Biochemist: How does a nanobody grip a helical surface where long, charged side chains sit among alanines, valines and leucines? That is the problem posed by this HEPN domain-containing protein from Microbacteriaceae.

The target sequence is: MTPQRSAGRIESDGRLRKARQFADAAALFVEEASDDVGEFGDAYVTLAVHSGIASADVISIETRGDYSPTGNHQESVDVLRRSDPQAARHLSRLLEMKTKAGYTYRPVSADDVARARRAHEALLVRATAVRAG

The starting nanobody is: QLQLVESGGGLVQAGGSLRLSCTASGRTSQMGWFRQGPGKEREFVALIFWSTGSTYYADSVKGRFTISRDNAKNTLYLQMNSLKSEDTAVYYCAAWSADSPYLFPYKYWGKGTRVTVSS

Co-folded model of the target and the binder:
Amino acid sequence: MTPQRSAGRIESDGRLRKARQFADAAALFVEEASDDVGEFGDAYVTLAVHSGIASADVISIETRGDYSPTGNHQESVDVLRRSDPQAARHLSRLLEMKTKAGYTYRPVSADDVARARRAHEALLVRATAVRAG
Amino acid sequence: QLQLVESGGGLVQAGGSLRLSCTASGRTSQMGWFRQGPGKEREFVALIFWSTGSTYYADSVKGRFTISRDNAKNTLYLQMNSLKSEDTAVYYCAAWSADSPYLFPYKYWGKGTRVTVSS
């Protein structure tokens, strides 16, 4: 009888798939979002944030066996910080940009896009690394 | 189906260098290097995002290993410098394809190339 991994492996696999899907969708717009006009910047950041949230859940599940099921973003950061402080900082940066991209009338800047890109990529890499085994 | 072929492994003295190569038979969105040492679980080494060129490294190899790519040859490289005995492992190339959004994080793995670092 083969030893089983925790039930969390199924959940983390599903979230990693979502994280990659959102990252791939964001990548379709990265050139337009990064130019001077900033076309699709809000959309890019929105997709990057969703990718980052899903990546953070993978990390939390795989390192501690838990995650924030309520959708409370500060709770998600606090859970993640206990096991991966750098990942928690990346998630916090993305959550700050979520309000700007989705709720304010001003479009995100090219710098916001670059920061969102770096943060969600770092989270996805870390999620990938913890799932490697 | 995507195929990955690693090469460049071998025996090297501590402090030495090796360059690993991995050729992909098709397009990928993300590629990386992983390794498995004797009696250890497989661990992340380095990763590159193909679309942006961004690179990321495990803390244990930062400053010593460099991942790079040659888009024309569909080839991923890992330059390993200042090698230590703890770098002894089978090194695997892995990829995720945007054209195949499967449930698992990496669908495609090479057979691996062995690196042995002697003291």
């Amino acid at each position: 009888m083969t030893p089983q991994r925790s039930a969390g492996r199924i959940e983390s696999d599903g979230r990693l798939r979502k994280a990659r899907q959102f990252a791939d969708a964001a990548a379709l717009f990265v050139e337009e979002a990064s130019d001077d006009v900033g076309e699709f910047g809000d959309a890019y950041v929105t997709l990057a944030v969703h990718s980052g949230i899903a990546s953070a859940d993978v990390i939390s599940i795989e390192t501690r066996g838990d995650y924030s099921p309520t959708g409370n973003h500060q709770e998600s950061v606090d859970v993640l910080r206990r096991s991966d402080p750098q990942a928690a900082r990346h998630l916090s940066r993305l959550l700050e940009m979520k309000t700007k991209a989705g709720y304010t009338y001003r479009p995100v800047s090219a710098d916001d896009v670059a920061r969102a890109r770096r943060a969600h990529e770092a989270l996805l890499v870390r999620a990938t690394a913890v799932r490697a085994g | 189906q995507l195929q990955l072929v690693e090469s460049g492994g071998g025996l090297v003295q501590a402090g030495g260098s090796l360059r690993l190569s991995c050729t992909a038979s098709g397009r990928t969105s993300q590629m990386g290097w992983f390794r498995q040492g004797p009696g250890k679980e497989r661990e992340f080494v380095a990763l590159i995002f193909w679309s942006t060129g961004s690179t990321y490294y495990a803390d244990s190899v930062k400053g010593r290993f460099t991942i790079s790519r040659d888009n024309a040859k569909n080839t991923l490289y890992l330059q390993m410098n200042s090698l230590k005995s703890e770098d002894t492992a089978v090194y695997y190339c892995a990829a995720w394809s945007a054209d195949s959004p499967y449930l698992f994080p990496y669908k495609y793995w090479g057979k691996g190339t062995r690196v042995t670092v002697s003291s």

Structural biologist: It has to cover the nonpolar patches while finding partners for nearby charges. Every structure here is a model, and every outcome a prediction rather than a measurement. Changes are always in the binder, and numbering runs sequentially along each chain, not by an antibody scheme.

Biochemist: With tryptophan in place of Gln30 and asparagine in place of Tyr106, is binding stronger or weaker?

Structural biologist: Weaker, by prediction. Gln30 hydrogen-bonds to target Arg20, which Tyr106 only grazes, and the variant has no reliable placement. Losing that bond may matter, but the two changes cannot be separated.

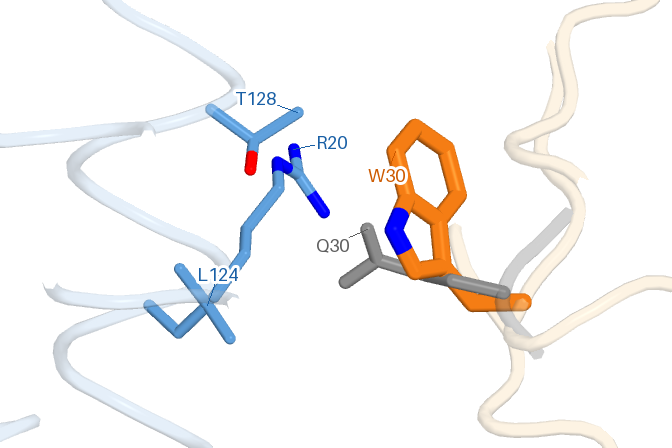
Tryptophan (orange) in place of Gln30 (gray), overlaid on the earlier pose, with target Arg20, Leu124 and Thr128 (blue). In every panel, a dashed line is a polar contact in that particular model; a bond that most other predictions lack is treated as absent in the text.

Biochemist: Does phenylalanine in place of Ser29 undermine the starting design?

Structural biologist: Yes, predicted binding falls. Serine lightly touches target Asp24, whereas phenylalanine leaves the docking uncertain. A large nonpolar ring probably makes a poor neighbour for that carboxylate.

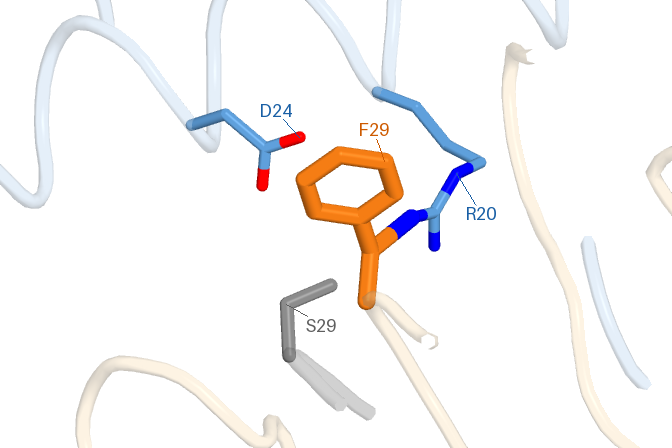
Phenylalanine in place of Ser29, with target Arg20 and Asp24.

Biochemist: Is arginine in place of Ser51 likely to hurt?

Structural biologist: No, it is expected to help, and this becomes the working design. Serine scarcely reaches target Ala27, while arginine lies against both Ala27 and Leu28. Both are nonpolar, so its hydrocarbon stem probably matters more than its charge.

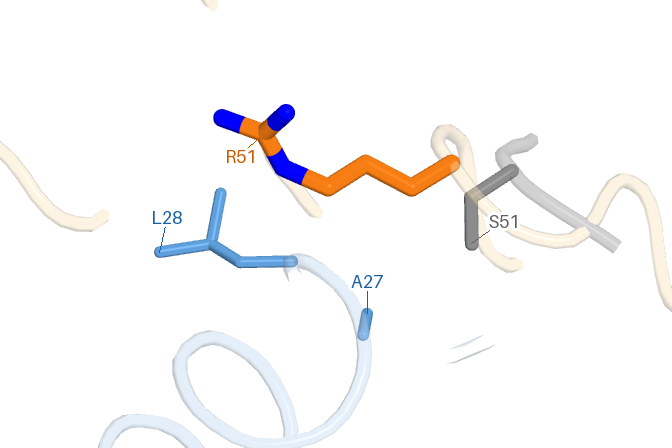
Arginine in place of Ser51, with target Ala27 and Leu28.

Biochemist: How does asparagine in place of Tyr56 compare with the working design?

Structural biologist: It is predicted to underperform badly. Tyrosine hydrogen-bonds to target Glu121 and rests against Glu121, Ala122 and Val125. With asparagine, no convincing complex emerges, perhaps because a short amide cannot supply the ring's reach or surface.

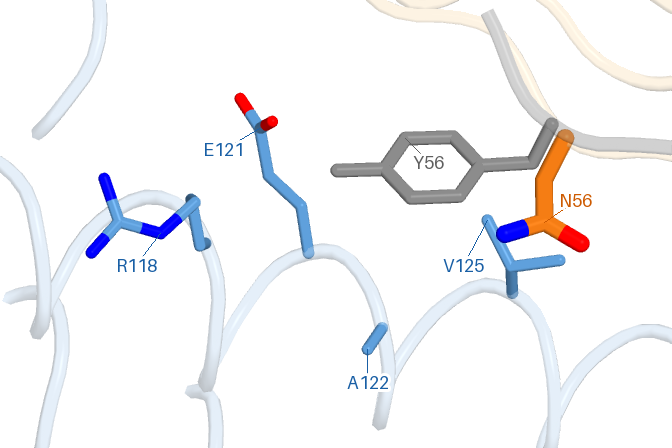
Asparagine in place of Tyr56, with target Arg118, Glu121, Ala122 and Val125.

Biochemist: Would passing over serine in place of Gln30 mean missing a better binder?

Structural biologist: No, computed binding declines. The bond to target Arg20 disappears, and serine meets target Phe40 in a shifted pose. Binder Arg51 also leaves target Leu28, and binder Ser54 loses its bond to target Arg117. Serine may be too short to stand in for glutamine.

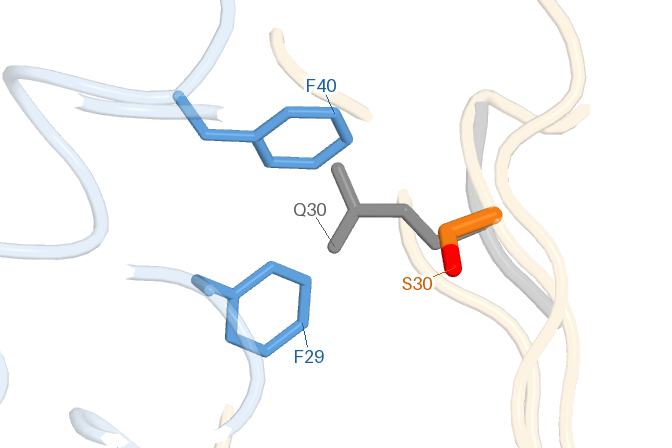
Serine in place of Gln30, with the old binder overlaid on the new pose and target Phe29 and Phe40 drawn.

Biochemist: Take methionine in place of Gln30 with tyrosine in place of Phe49. Stronger or weaker?

Structural biologist: Far weaker in the prediction, with no dependable pose. Methionine cannot reproduce glutamine's bond to target Arg20, and tyrosine adds a hydroxyl to a ring nestled against target Glu121, Leu124 and Val125. Either could be responsible.

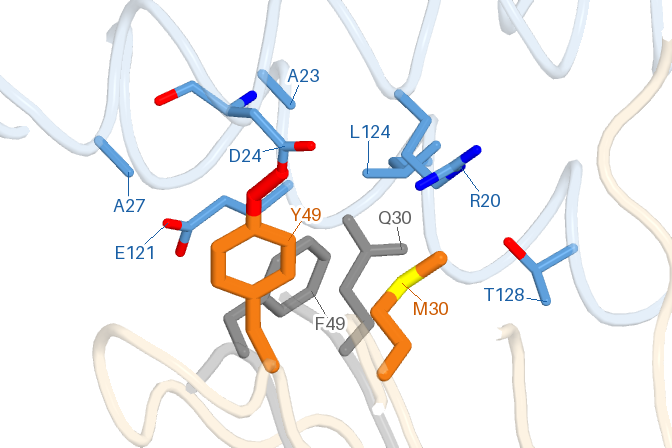
Methionine in place of Gln30 and tyrosine in place of Phe49, with target residues including Arg20, Glu121 and Leu124.

Biochemist: Do leucine in place of Arg51 and proline in place of Trp96 undermine the working design?

Structural biologist: Yes, severely, the model suggests. Arg51 covers target Ala27 and Leu28, and Trp96 leans on target Arg20, but the variant cannot be placed with confidence. Proline removes a broad ring and constrains the backbone, though this pair alone cannot assign blame.

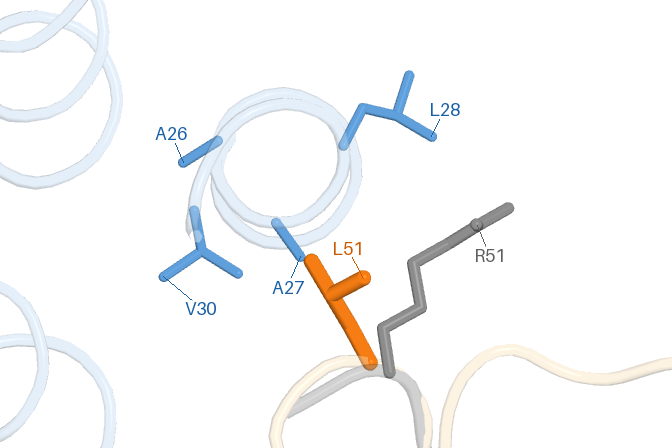
Leucine in place of Arg51, overlaid on the earlier pose, with target Ala26, Ala27, Leu28 and Val30.

Biochemist: Is isoleucine in place of Phe49 likely to hurt?

Structural biologist: Yes, a large loss is predicted. Phenylalanine's fit against target Glu121, Leu124 and Val125 gives way to an unresolved pose. Isoleucine is also nonpolar, so the flat ring's shape seems to matter.

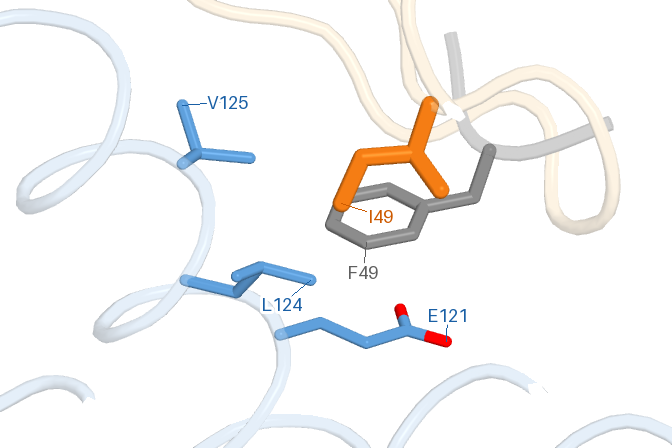
Isoleucine in place of Phe49, with target Glu121, Leu124 and Val125.

Biochemist: How do you rate aspartate in place of Lys107?

Structural biologist: It is predicted to outperform the working design, so it is carried forward with Arg51. Lysine has no stable partner, whereas aspartate forms a salt bridge with target Arg20, the likely source of the gain. Binder Phe34 also picks up target Ala129, and binder Trp109 reaches target Ala132.

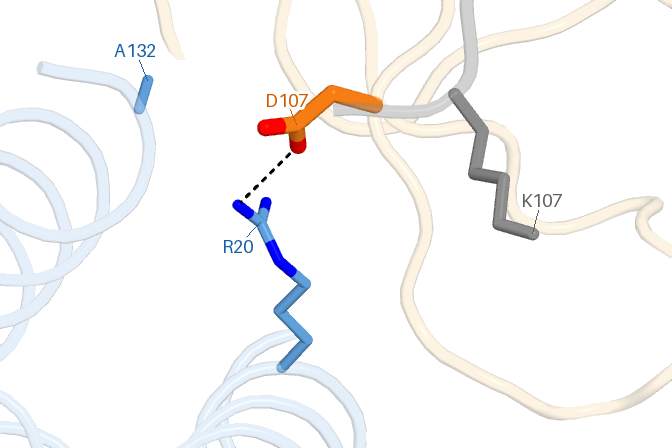
Aspartate in place of Lys107, with the old binder overlaid on the new pose and target Arg20 and Ala132 drawn.

Biochemist: Would skipping proline in place of Leu103 cost us a better binder?

Structural biologist: No, modelled binding is about the same, and leucine stays. Both residues merely brush target Arg17, so there seems little to gain or lose.

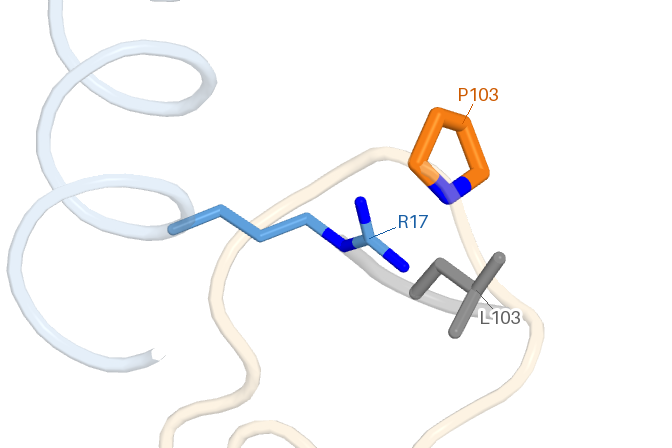
Proline in place of Leu103, with the old binder overlaid on the new pose and target Arg17 drawn.

Biochemist: Is the variant with tyrosine in place of Thr52 and tryptophan in place of Pro105 stronger or weaker?

Structural biologist: Much weaker, as computed. Tyrosine keeps threonine's contacts with target Val30 and Arg117 but loses the hydrogen bond to Glu121. Tryptophan extends proline's contact with target Arg17 to Arg20, Gln21 and Asp24, while binder Phe34 loses target Ala129. The added surface apparently fails to compensate, though neither change is isolated.

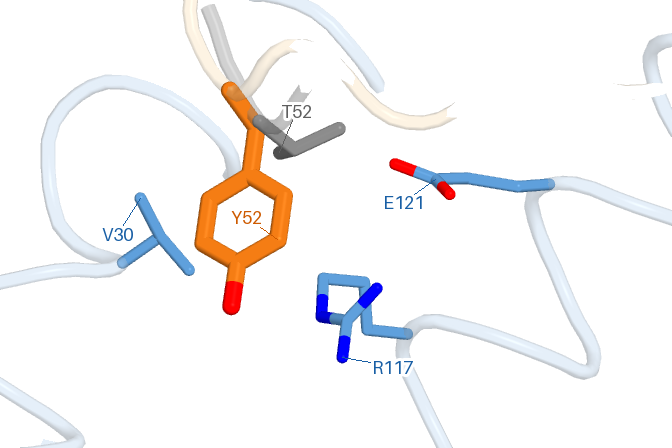
Tyrosine in place of Thr52, with target Val30, Arg117 and Glu121.

Biochemist: Does leucine in place of Arg51, with glycine in place of Phe104, undermine what already works?

Structural biologist: No, the pair is predicted to build on it, and both join Asp107 in the working design. Leucine keeps target Ala27 but gives up Leu28. Where phenylalanine only skims target Arg17, glycine hydrogen-bonds to it through the backbone. Binder Pro101 gains a backbone bond to that arginine too, and binder Tyr102 settles against it. Glycine may let the loop close in, although the credit belongs to the pair. Leucine's acceptability here also suggests that proline at 96 is the trouble in the earlier pairing.

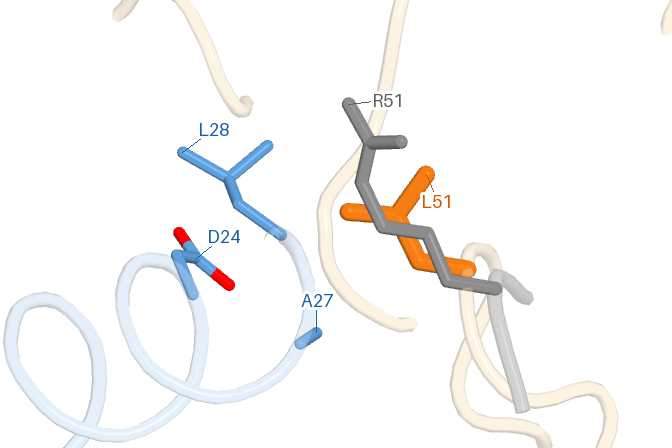
Leucine in place of Arg51, with target Asp24, Ala27 and Leu28.

Biochemist: Would tryptophan in place of Phe49 harm the interaction?

Structural biologist: Yes, it is expected to do great harm. Tryptophan retains target Glu121 and Leu124 but trades Val125 for Ala23. Binder Thr52, Tyr56 and Tyr102 respectively lose their contact with target Val30, contact with Ala122 and backbone bond to Arg17. The larger ring probably disturbs the surrounding fit.

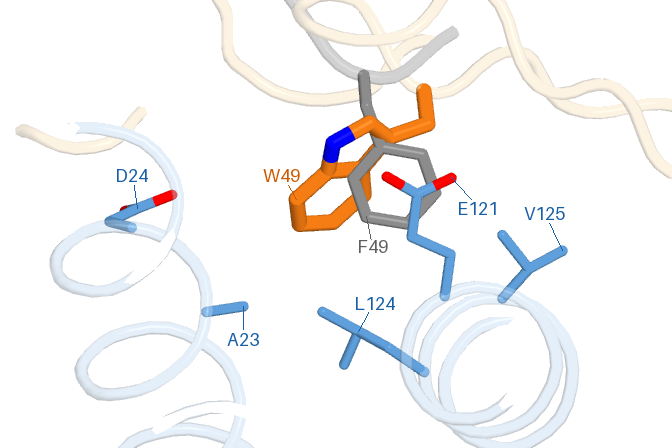
Tryptophan in place of Phe49, with target Ala23, Asp24, Glu121, Leu124 and Val125.

Biochemist: How does glutamate in place of Gly104 compare?

Structural biologist: Its predicted binding falls far short. Glutamate finds no lasting contact, and the backbone bonds from binder positions 104 and 101 to target Arg17 both vanish. Other contacts rearrange, including a new backbone bond from binder Ser97 to target Arg20, without rescuing it. Backbone freedom seems more useful here than an opposite charge.

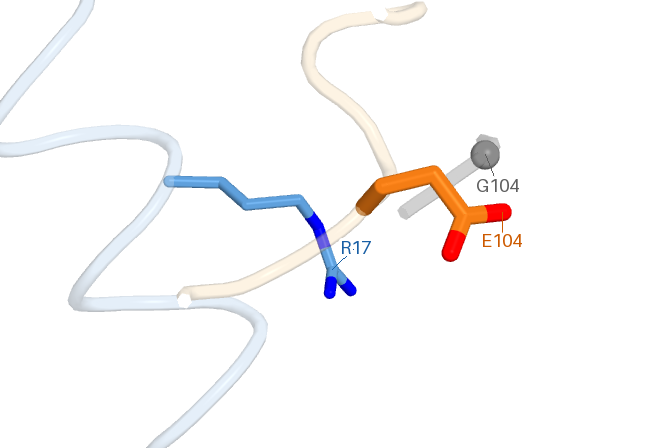
Glutamate in place of Gly104, with target Arg17.

Biochemist: Would leaving out glutamate in place of Tyr56 mean missing a better binder?

Structural biologist: No, computed binding drops steeply, and no trustworthy pose remains. The change removes the ring that covers target Ala122 and Val125, and probably sets a negative charge beside Glu121, tyrosine's hydrogen-bond partner.

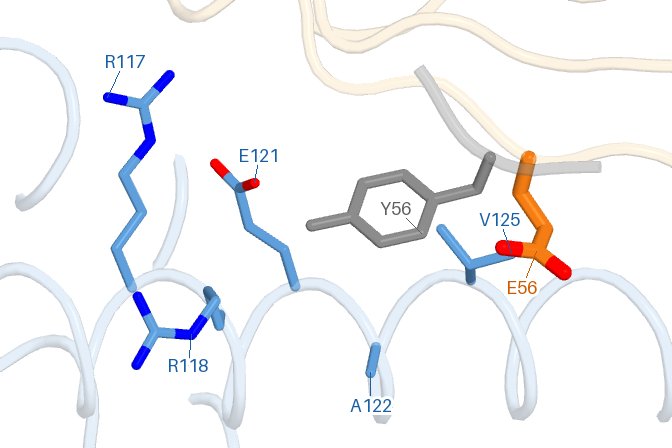
Glutamate in place of Tyr56, with target Arg117, Arg118, Glu121, Ala122 and Val125.

Biochemist: Is binding stronger or weaker with glycine in place of Tyr106?

Structural biologist: Neither, it is predicted to be about level, so tyrosine stays. Its ring touches target Asp13, Leu16 and Arg17, while glycine holds nothing steadily. Binder Leu51 gains target Asp24, but binder Thr52 and Tyr102 lose contacts. The contacts do not explain why this costs so little.

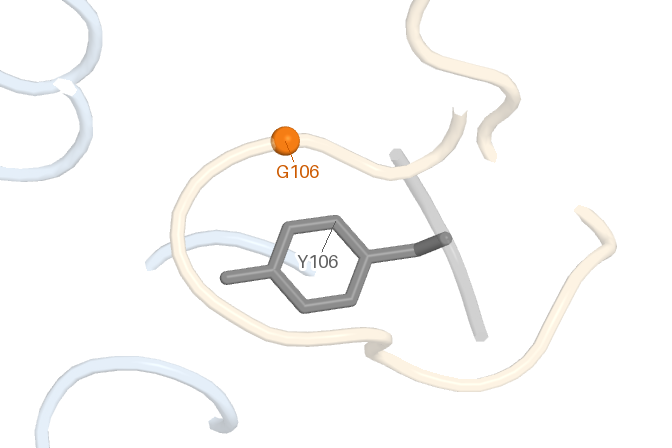
Glycine in place of Tyr106, with the old binder overlaid on the new pose and no target residue near enough to draw.

Biochemist: Do arginine in place of Tyr56 and proline in place of Ser100 undermine the working design?

Structural biologist: Yes, the predicted loss is large, and the pose is uncertain. Arginine might pair with target Glu121, but lacks tyrosine's ring for Ala122 and Val125. Ser100 has no regular target partner, yet proline could distort its loop, so the cause stays open.

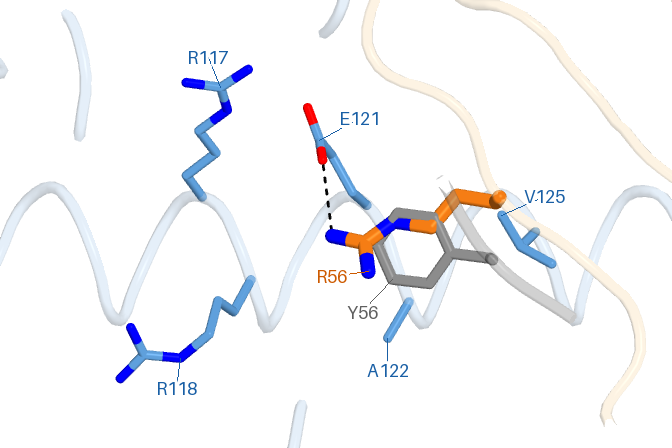
Arginine in place of Tyr56, with target Arg117, Arg118, Glu121, Ala122 and Val125.

Biochemist: Is isoleucine in place of Tyr56 likely to hurt?

Structural biologist: Yes, modelled binding weakens. Isoleucine still touches target Glu121 and Val125, but loses Ala122 and the hydrogen bond. The pose shifts, with binder Phe49 moving from target Glu121 to Ala23 and binder Phe44 leaving target Ala129. Retained nonpolar contact may explain why the penalty is milder than with asparagine or glutamate.

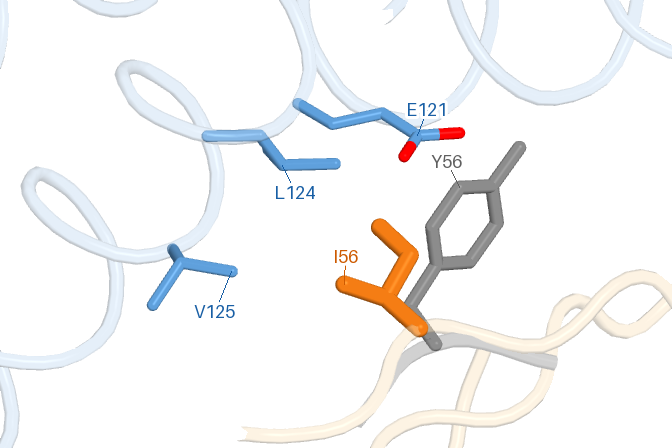
Isoleucine in place of Tyr56, with the old binder overlaid on the new pose and target Glu121, Leu124 and Val125 drawn.

Biochemist: Which design ranks highest overall?

Structural biologist: The one with Leu51, Gly104 and Asp107. It has a confidently modelled interface and is predicted to bind far better than the start.

Its sequence is: QLQLVESGGGLVQAGGSLRLSCTASGRTSQMGWFRQGPGKEREFVALIFWLTGSTYYADSVKGRFTISRDNAKNTLYLQMNSLKSEDTAVYYCAAWSADSPYLGPYDYWGKGTRVTVSS

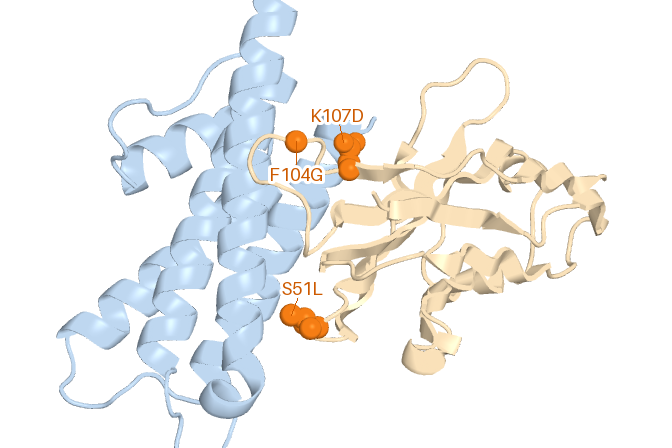
The final complex, with the target pale blue, the binder pale orange and side chains that differ from the start as orange spheres.

Biochemist: So what does this target want from a binder?

Structural biologist: The predictions favor binder Phe49 and Tyr56 against the target helix bearing Glu121 and Val125, with the hydroxyls of binder Thr52, Ser54 and Tyr56 bonding to that glutamate. Position 51 seems to suit a side chain with enough hydrocarbon to reach target Ala27.

Around target Arg20, they favor binder Gln30, Trp96 and Asp107, although the aspartate's salt bridge is not among the final model's contacts. Target Arg17 is best met by loop backbone, with glycine at binder position 104. Positions 103 and 106 tolerate the single changes tried.

They disfavor reshaping or enlarging binder Phe49, replacing Tyr56, shortening Gln30, and putting phenylalanine at 29 or glutamate at 104.